A loop phenylalanine was the most distinctive residue of the site studied here: a broad aromatic face that several binder side chains shared. It belonged to a DUF4143 domain-containing protein from Cyclonatronum, and the sequence shown may be only one domain of it. The binder was a 76-residue minibinder. Structures and binding outcomes alike were computed, and every verdict below rests on a model's prediction of the interface, not on a measurement.

Target sequence: MKKATPSQKKVLSQLIFIESFNTLMSETGLQRGELRDDLIQLINADFIHVFEPATFRQVYAYDSDRLDLFCFRATSRGLAQR

Starting binder sequence: GIDVKAEAQKVAYNALKAVGYTSEEEINQRTKTIMKSPQMQSAIKVIEDADSDEKILELLALLGERLKVNLRRAMQ

This is the structural model for those sequences.
């Protein structure tokens, strides 16, 4: 994926600071499945990174069906898409 | 080039005024606290890595909008 979709750009606009899945769902108005799918594509493009909520350490191995357990922040490449 | 840290400090100062703080002493103290936070330090590094001055300025504006959201959230 070279370019973010409109819903993905909406997600990226929330992510200059680290934010939880639930905050992203409420701020974007996306349904859970829509947000999950957008986050997976953004992660695969290296437009966002995934973080453990308790430590804010970046994680590289996670269950893509449980993204609700994590936080996210945009990379510089991701913010360039907006 | 743009001094992103200096600009982010101005952004934090202005965000505090925008959400309703009026005491200069309190605004300055809260600005210093925000600038030391890990979230702001990480945001500054991401903005510094942007590909152009135009993108840096856009991201500084986004920083201000997100900071105001976070400040209003904390005030509730």

The phenylalanine was target Phe17. In the starting model, binder helices 3 and 4 covered it with Gln39, Ala43, Leu63, Arg66 and Leu67. Beside it, target Ile16 met binder Ile47, Leu62, Leu63 and Arg66. Further along, target Ser76, Leu79 and Ala80 met binder Val46, Leu59 and Lys55 respectively. Charged and polar contacts framed this greasy centre. Binder Arg66 and Arg73 paired with target Glu19, Arg73 also paired with Glu27, and binder Glu58 paired with target Arg82. The side chain of Gln39 hydrogen-bonded to the backbone of target Ile18, and Ser42 hydrogen-bonded to target Arg73. This design was the first template.

**Mutant 1: Leu62→Met**

The swap Leu62→Met, in helix 4, had a strongly negative predicted effect, so the template stayed as it was. Leu62 had rested against target Ile16 and Arg82. Met62 kept both neighbors and added Ser13 and Leu79. The contacts therefore did not explain the result; if anything, they had grown.

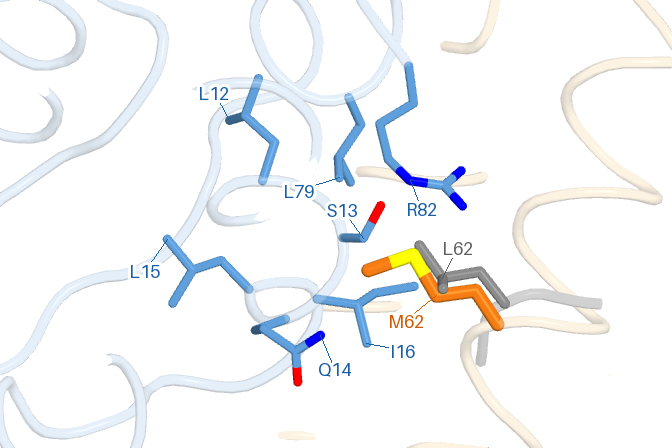
Close-up of Leu62→Met, with the old side chain in gray, the new one in orange and target residues, including Ile16, Leu79 and Arg82, in blue. In every panel, a dashed line is a polar contact in that particular model; only those that persist from model to model count as bonds in the text.

**Mutant 2: Asn28→Asp and Lys55→Glu**

Asn28→Asp in helix 2 and Lys55→Glu in helix 4 together left the modelled interface about level with the template, which was kept. Residue 28 had no steady target contact before or after. Lys55 had lain against target Ala80, whereas Glu55 made only light contact with Leu79, Ala80 and Arg82, and the salt bridge from binder Glu58 to Arg82 disappeared. A second negative charge near Arg82 may have offset the weaker packing.

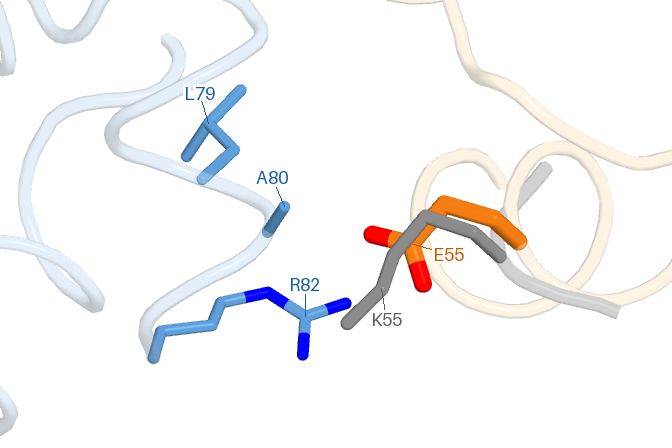
Close-up of Lys55→Glu beside target Leu79, Ala80 and Arg82.

**Mutant 3: Ala43→Phe and Asn70→Leu**

With Ala43→Phe in helix 3 and Asn70→Leu in helix 4, the modelled interface deteriorated sharply, and the template was retained. Ala43 had sat against target Phe17, while Asn70 had only grazed Phe17 and Glu19. The model found no reliable placement for the mutant, so no new contacts could be read. Phenylalanine is far larger than alanine and may not have fitted against Phe17, though the swap at 70 could also have contributed.

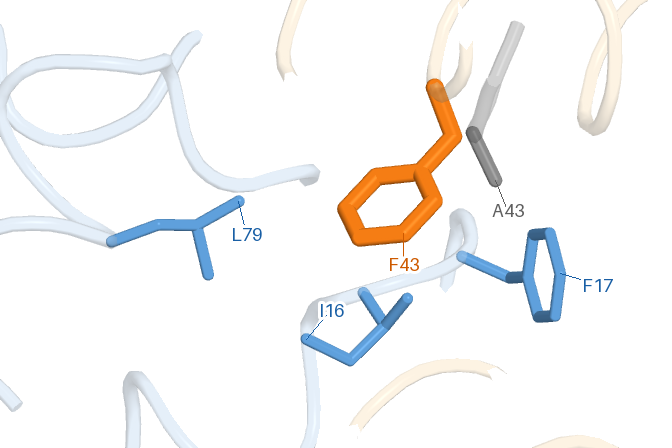
Close-up of Ala43→Phe near target Ile16, Phe17 and Leu79.

**Mutant 4: Val46→Asp**

Strongly negative was the predicted effect of Val46→Asp, a single swap in helix 3, and the template did not change. Val46 had nestled against target Ser76, and its backbone had hydrogen-bonded to the same residue. The mutant had no trustworthy pose. A charged side chain probably suited this packed position poorly.

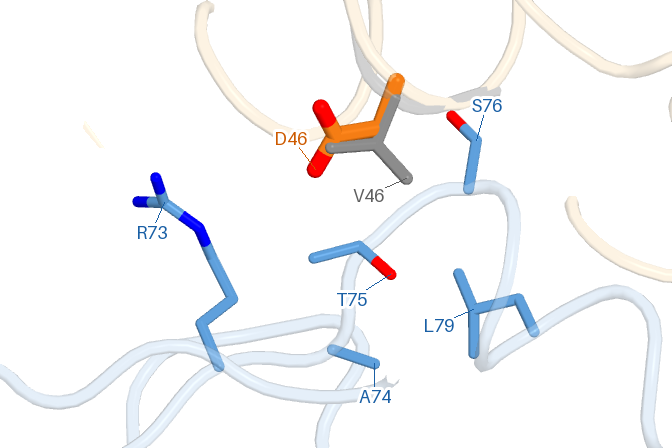
Close-up of Val46→Asp, with the mutant laid onto the template's pose, near target Arg73, Ser76 and Leu79.

**Mutant 5: Lys55→Leu and Lys68→Ile**

Lys55→Leu and Lys68→Ile, both in helix 4, improved the modelled interface greatly, and the pair was carried forward into a new template. Leu55 still lay against target Ala80, now with a wholly nonpolar side chain, which may have matched that small nonpolar residue better. Residue 68 touched nothing steadily in either model. Elsewhere, binder Gln39 gained contact with target Phe56 and Val46 with target Arg73. In exchange, the backbone hydrogen bond of Val46 to Ser76 was lost, as were the salt bridges of binder Arg66 and Arg73 to Glu19. The two swaps were not tested apart.

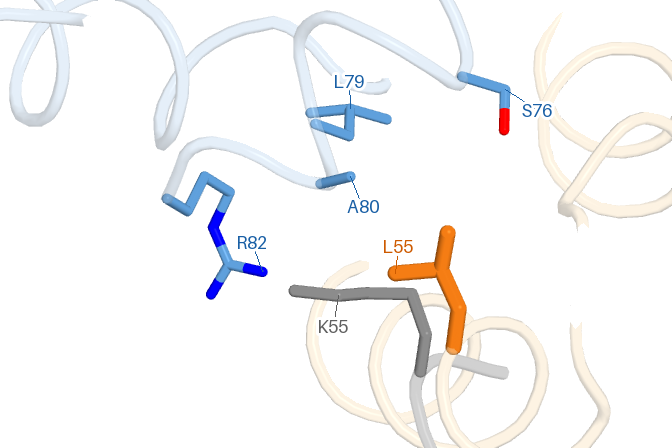
Close-up of Lys55→Leu near target Ser76, Leu79, Ala80 and Arg82.

**Mutant 6: Pro38→Ile**

The predicted effect of Pro38→Ile, in helix 3, was positive, and this swap too was carried forward. Pro38 had no steady target contact, whereas Ile38 lay against target Phe56. The added nonpolar contact with an aromatic ring plausibly accounted for the gain.

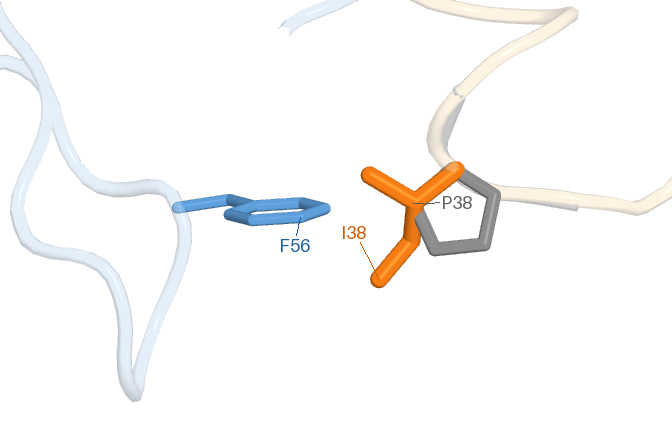
Close-up of Pro38→Ile beside target Phe56.

**Mutant 7: Asp49→Ser and Arg73→Asn**

Asp49→Ser in helix 3 and Arg73→Asn in helix 4 gave a modelled interface much worse than the template, which stood. Asp49 had hydrogen-bonded to target Ser76; Ser49 did so too, through both its side chain and its backbone. Binder Arg73 had formed a salt bridge with target Glu27, and Asn73 reached nothing steadily. Losing that charge pair may have contributed, but the swaps were not separated.

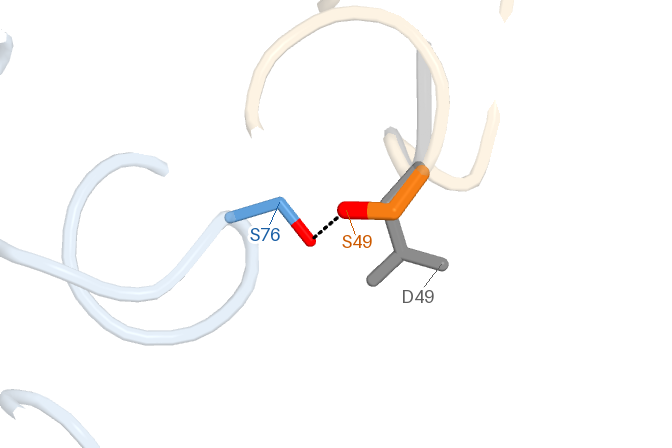
Close-up of Asp49→Ser beside target Ser76.

**Mutant 8: Leu59→Lys**

Leu59→Lys, in helix 4, had a strongly negative predicted effect and was not kept. Leu59 had rested against target Leu79. Lys59 stayed there, and its side chain hydrogen-bonded to the backbone of Leu79. Several neighboring contacts vanished, however: Ile38 with Phe56, Asp49 with Ser76, and Leu62 with Arg82. A positive charge was probably a poor match for the nonpolar side chain of Leu79.

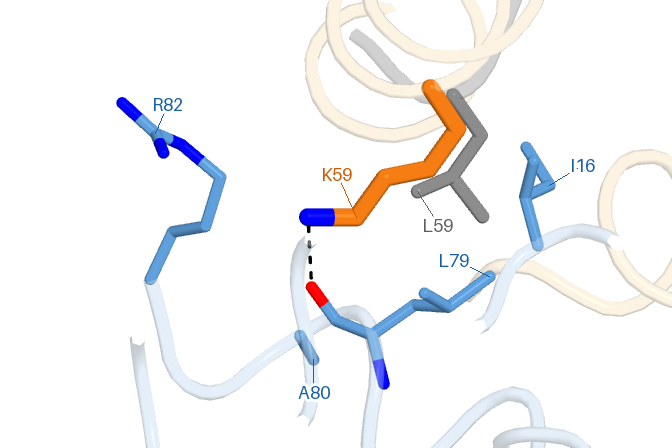
Close-up of Leu59→Lys near target Ile16, Leu79, Ala80 and Arg82.

**Mutant 9: Asp49→Asn**

For Asp49→Asn, tried alone, the modelled interface deteriorated greatly, leaving the template in place. Asp49 had hydrogen-bonded to target Ser76, but the mutant gave no dependable pose in which to look for a replacement. Asparagine is similar in size but uncharged, so the negative charge itself may have mattered.

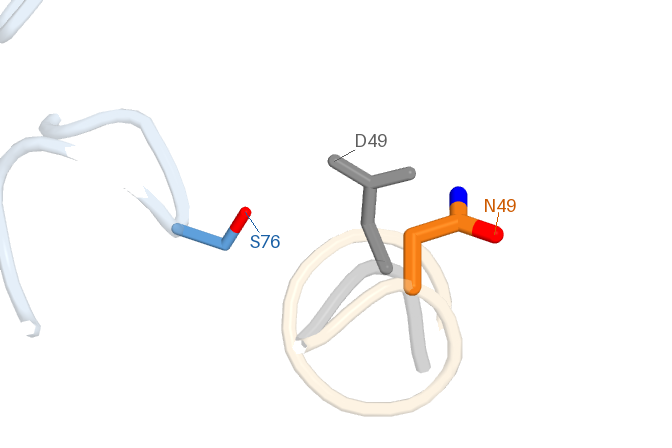
Close-up of Asp49→Asn, with the mutant laid onto the template's pose, beside target Ser76.

**Mutant 10: Leu63→Tyr**

The swap Leu63→Tyr, in helix 4, proved strongly negative in its predicted effect, and the template was unchanged. Leucine and tyrosine both lay against target Phe17, so the listed contacts did not explain the drop. The greater bulk of tyrosine may have been hard to accommodate.

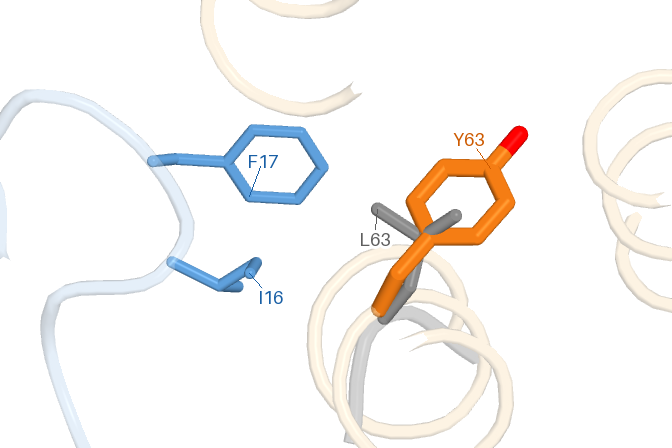
Close-up of Leu63→Tyr near target Ile16 and Phe17.

**Mutant 11: Ile47→Tyr and Leu62→Ile**

Ile47→Tyr in helix 3 and Leu62→Ile in helix 4 made the modelled interface far worse, and neither was carried forward. Ile47 had sat firmly against target Ile16; Tyr47 only brushed Ile16 and Leu79. Ile62 held on to Ile16 but lost Arg82. Binder Arg66 regained a salt bridge with Glu19 while giving up its packing against Gln14 and Ile16. The larger, more polar tyrosine may have suited Ile16 less well, though Leu62→Ile could share the blame.

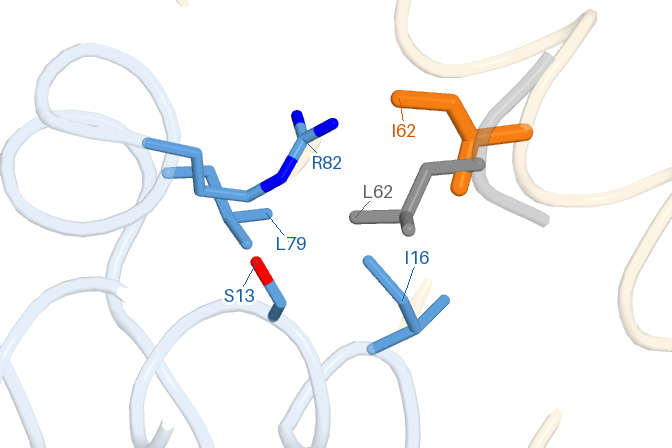
Close-up of Leu62→Ile near target Ser13, Ile16, Leu79 and Arg82.

**Mutant 12: Leu59→Val and Arg66→Leu**

Leu59→Val and Arg66→Leu, both in helix 4, brought a strongly negative predicted effect, so the template remained. Leu59 had covered target Leu79. Arg66 had hydrogen-bonded to Gln14 and lain across Gln14, Ile16 and Phe17. No reliable pose emerged for the mutant. Leucine could not replace the hydrogen bond of Arg66, a likely part of the loss, but the shorter valine was changed at the same time.

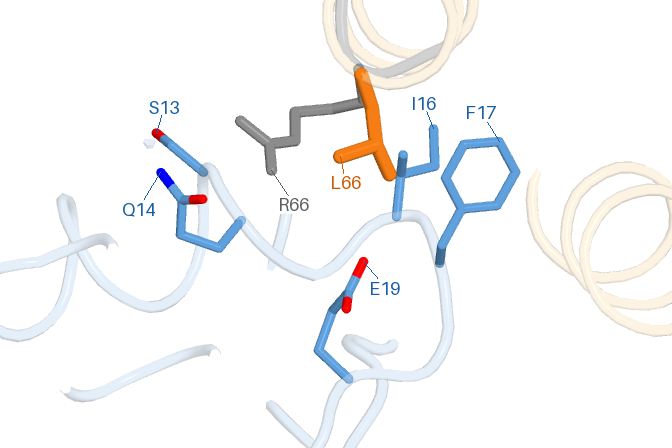
Close-up of Arg66→Leu, with the mutant laid onto the template's pose, near target Gln14, Ile16, Phe17 and Glu19.

**Mutant 13: Leu59→Asn**

Leu59→Asn was close to neutral in its predicted effect, and the template was kept. Asn59 still lay against target Leu79 and added a hydrogen bond to Arg82, while the hydrogen bond from binder Asp49 to Ser76 was lost. The new polar contact may have compensated for a less greasy side chain. Unlike lysine at this position, asparagine brought no charge.

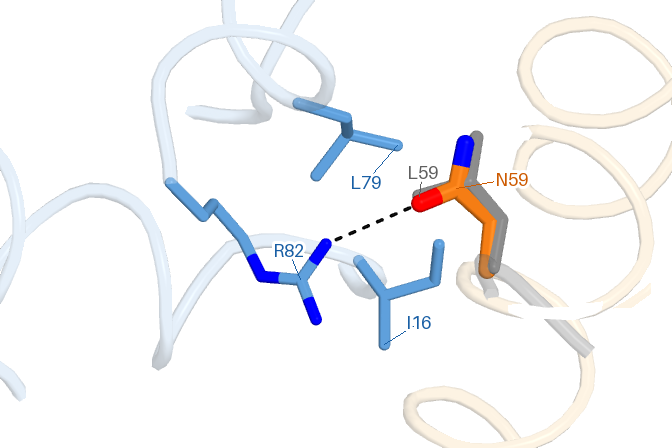
Close-up of Leu59→Asn near target Ile16, Leu79 and Arg82.

**Mutant 14: Leu62→Ile and Arg66→Leu**

When Leu62→Ile and Arg66→Leu were combined, the modelled interface deteriorated greatly and the template stood. Leu62 had touched target Ile16 and Arg82, and Arg66 had held Gln14, Ile16 and Phe17. The mutant's placement was too uncertain to show what replaced them. Loss of the polar, charged end of Arg66 was again a plausible factor, but not an isolated one.

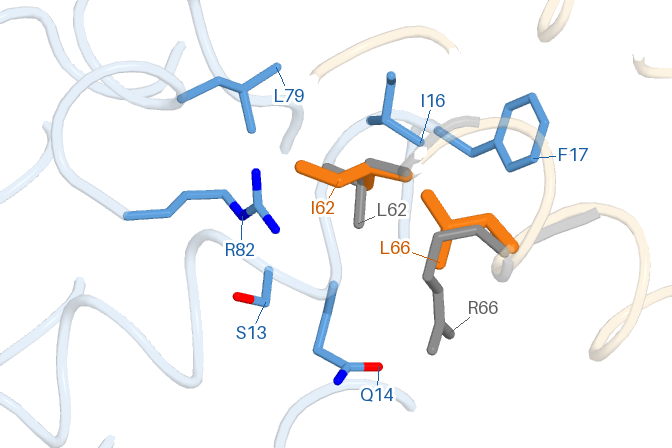
Close-up of Arg66→Leu and Leu62→Ile, with the mutant laid onto the template's pose, near target Gln14, Ile16, Phe17 and Arg82.

**Mutant 15: Asp49→Pro and Arg73→Lys**

Asp49→Pro and Arg73→Lys had a strongly negative predicted effect, and the template was left alone. The binder settled in a different pose, in which neither residue had a steady target contact. The hydrogen bond of Asp49 to Ser76 and the salt bridge of binder Arg73 to Glu27 were both gone. Proline's nonpolar side chain could not replace the former. Lysine kept the positive charge, so the shifted pose did not show whether it could have served in the original one.

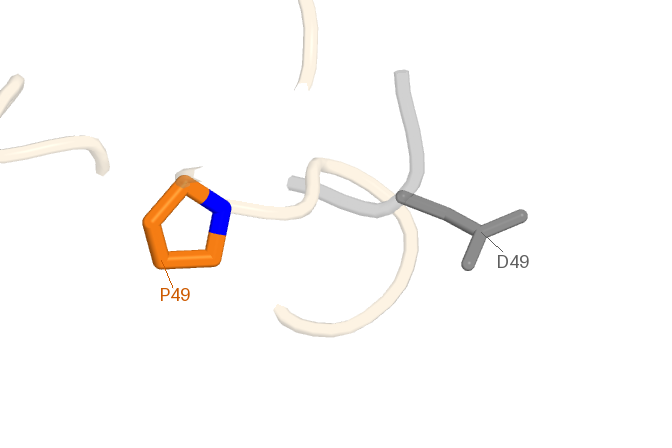
Close-up of Asp49→Pro, with the old binder laid onto the new pose and no target residue close enough to be drawn.

**Mutant 16: Gln39→Met and Ile47→Leu**

Gln39→Met and Ile47→Leu, both in helix 3, yielded a much poorer modelled interface than the template, which was retained. Gln39 had touched target Phe17, Ile18 and Phe56 and had hydrogen-bonded to the backbone of Ile18; Ile47 had rested against Ile16. The pose shifted and both residues lost the target. Methionine could not supply glutamine's hydrogen bond, a probable cost, though the mild change at 47 was not tested alone.

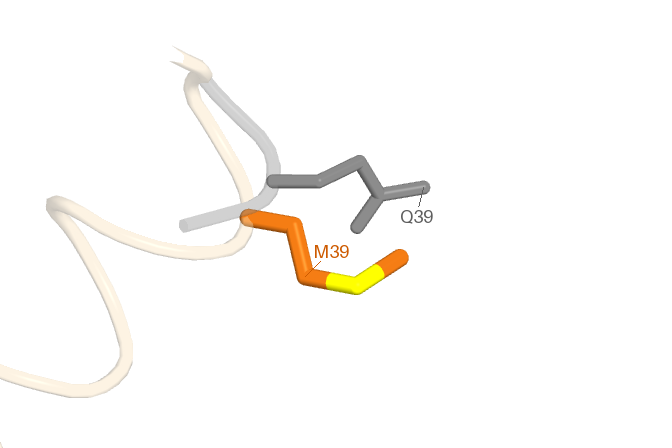
Close-up of Gln39→Met, with the old binder laid onto the new pose and no target residue close enough to be drawn.

**Mutant 17: Lys32→Glu and Arg66→Lys**

Lys32→Glu in helix 2 and Arg66→Lys in helix 4 left the modelled interface essentially unchanged, and the template was kept. Residue 32 had no steady target contact in either form. Lys66 preserved the hydrogen bond to Gln14 and the packing against Ile16 and Phe17, and it formed a salt bridge with Glu19. The retained positive charge probably explained why this swap was tolerated.

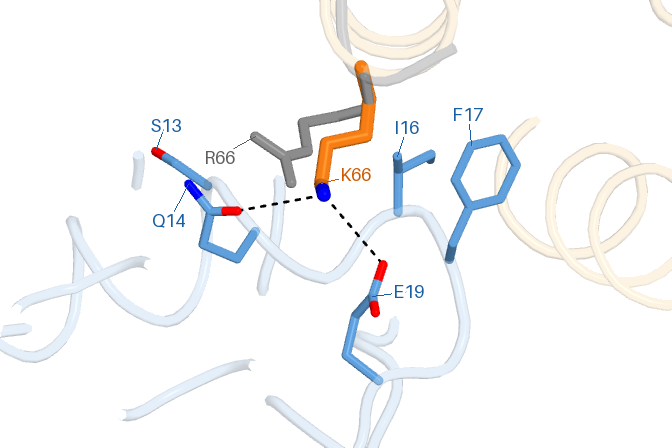
Close-up of Arg66→Lys near target Gln14, Ile16, Phe17 and Glu19.

**The resulting design**

The overall best was the template set by mutant 6, which carried Pro38→Ile, Lys55→Leu and Lys68→Ile. Its predicted improvement over the starting binder was large, and its modelled interface was confident.

Final binder sequence: GIDVKAEAQKVAYNALKAVGYTSEEEINQRTKTIMKSIQMQSAIKVIEDADSDELILELLALLGERLIVNLRRAMQ

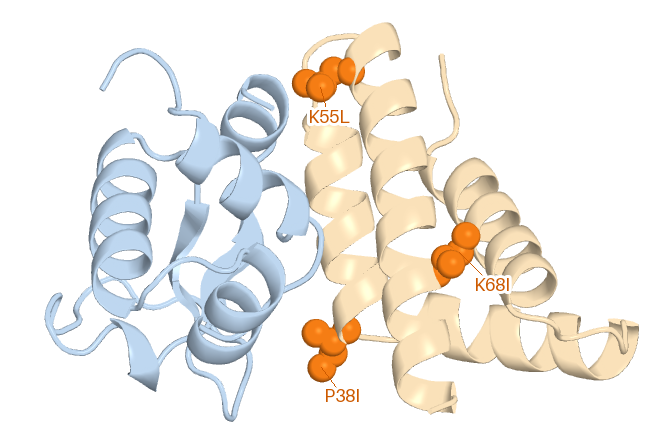
The whole final complex, with the target in pale blue, the binder in pale orange and the side chains that differ from the start as orange spheres.

**What this target wanted from a binder**

The predictions favored a nonpolar core on helices 3 and 4, edged by a few specific polar groups. Around target Phe17 and Ile16, they favored small Ala43 and the aliphatic Ile47, Leu62, Leu63 and Leu67. Tyrosine at 63 and methionine at 62 were each unfavorable alone; phenylalanine at 43 and the changes at 47 fared badly only in company. Leu67 was never varied.

At the edges, Ile38 was favored against target Phe56, and Leu55 against Ala80, although the gain at 55 came together with Lys68→Ile. Position 46 called for a nonpolar side chain rather than aspartate. Position 59, facing Leu79, accepted leucine or asparagine but not lysine.

Among the polar positions, Asp49 was best left alone: even asparagine was strongly unfavorable. Position 66 appeared to need a long, positively charged side chain, since lysine was tolerated while both mutants with leucine there failed in prediction alongside other swaps. Gln39, with its hydrogen bond to Ile18, and Arg73, with its salt bridge to Glu27, also seemed worth keeping, but they were changed only in pairs. Ser42, which hydrogen-bonded to target Arg73, was never tested.

The predictions thus advised against charge in the greasy center, added bulk near Phe17, and the loss of the polar groups at its rim. Preserved contacts alone were no guarantee, as Leu62→Met and Leu63→Tyr showed.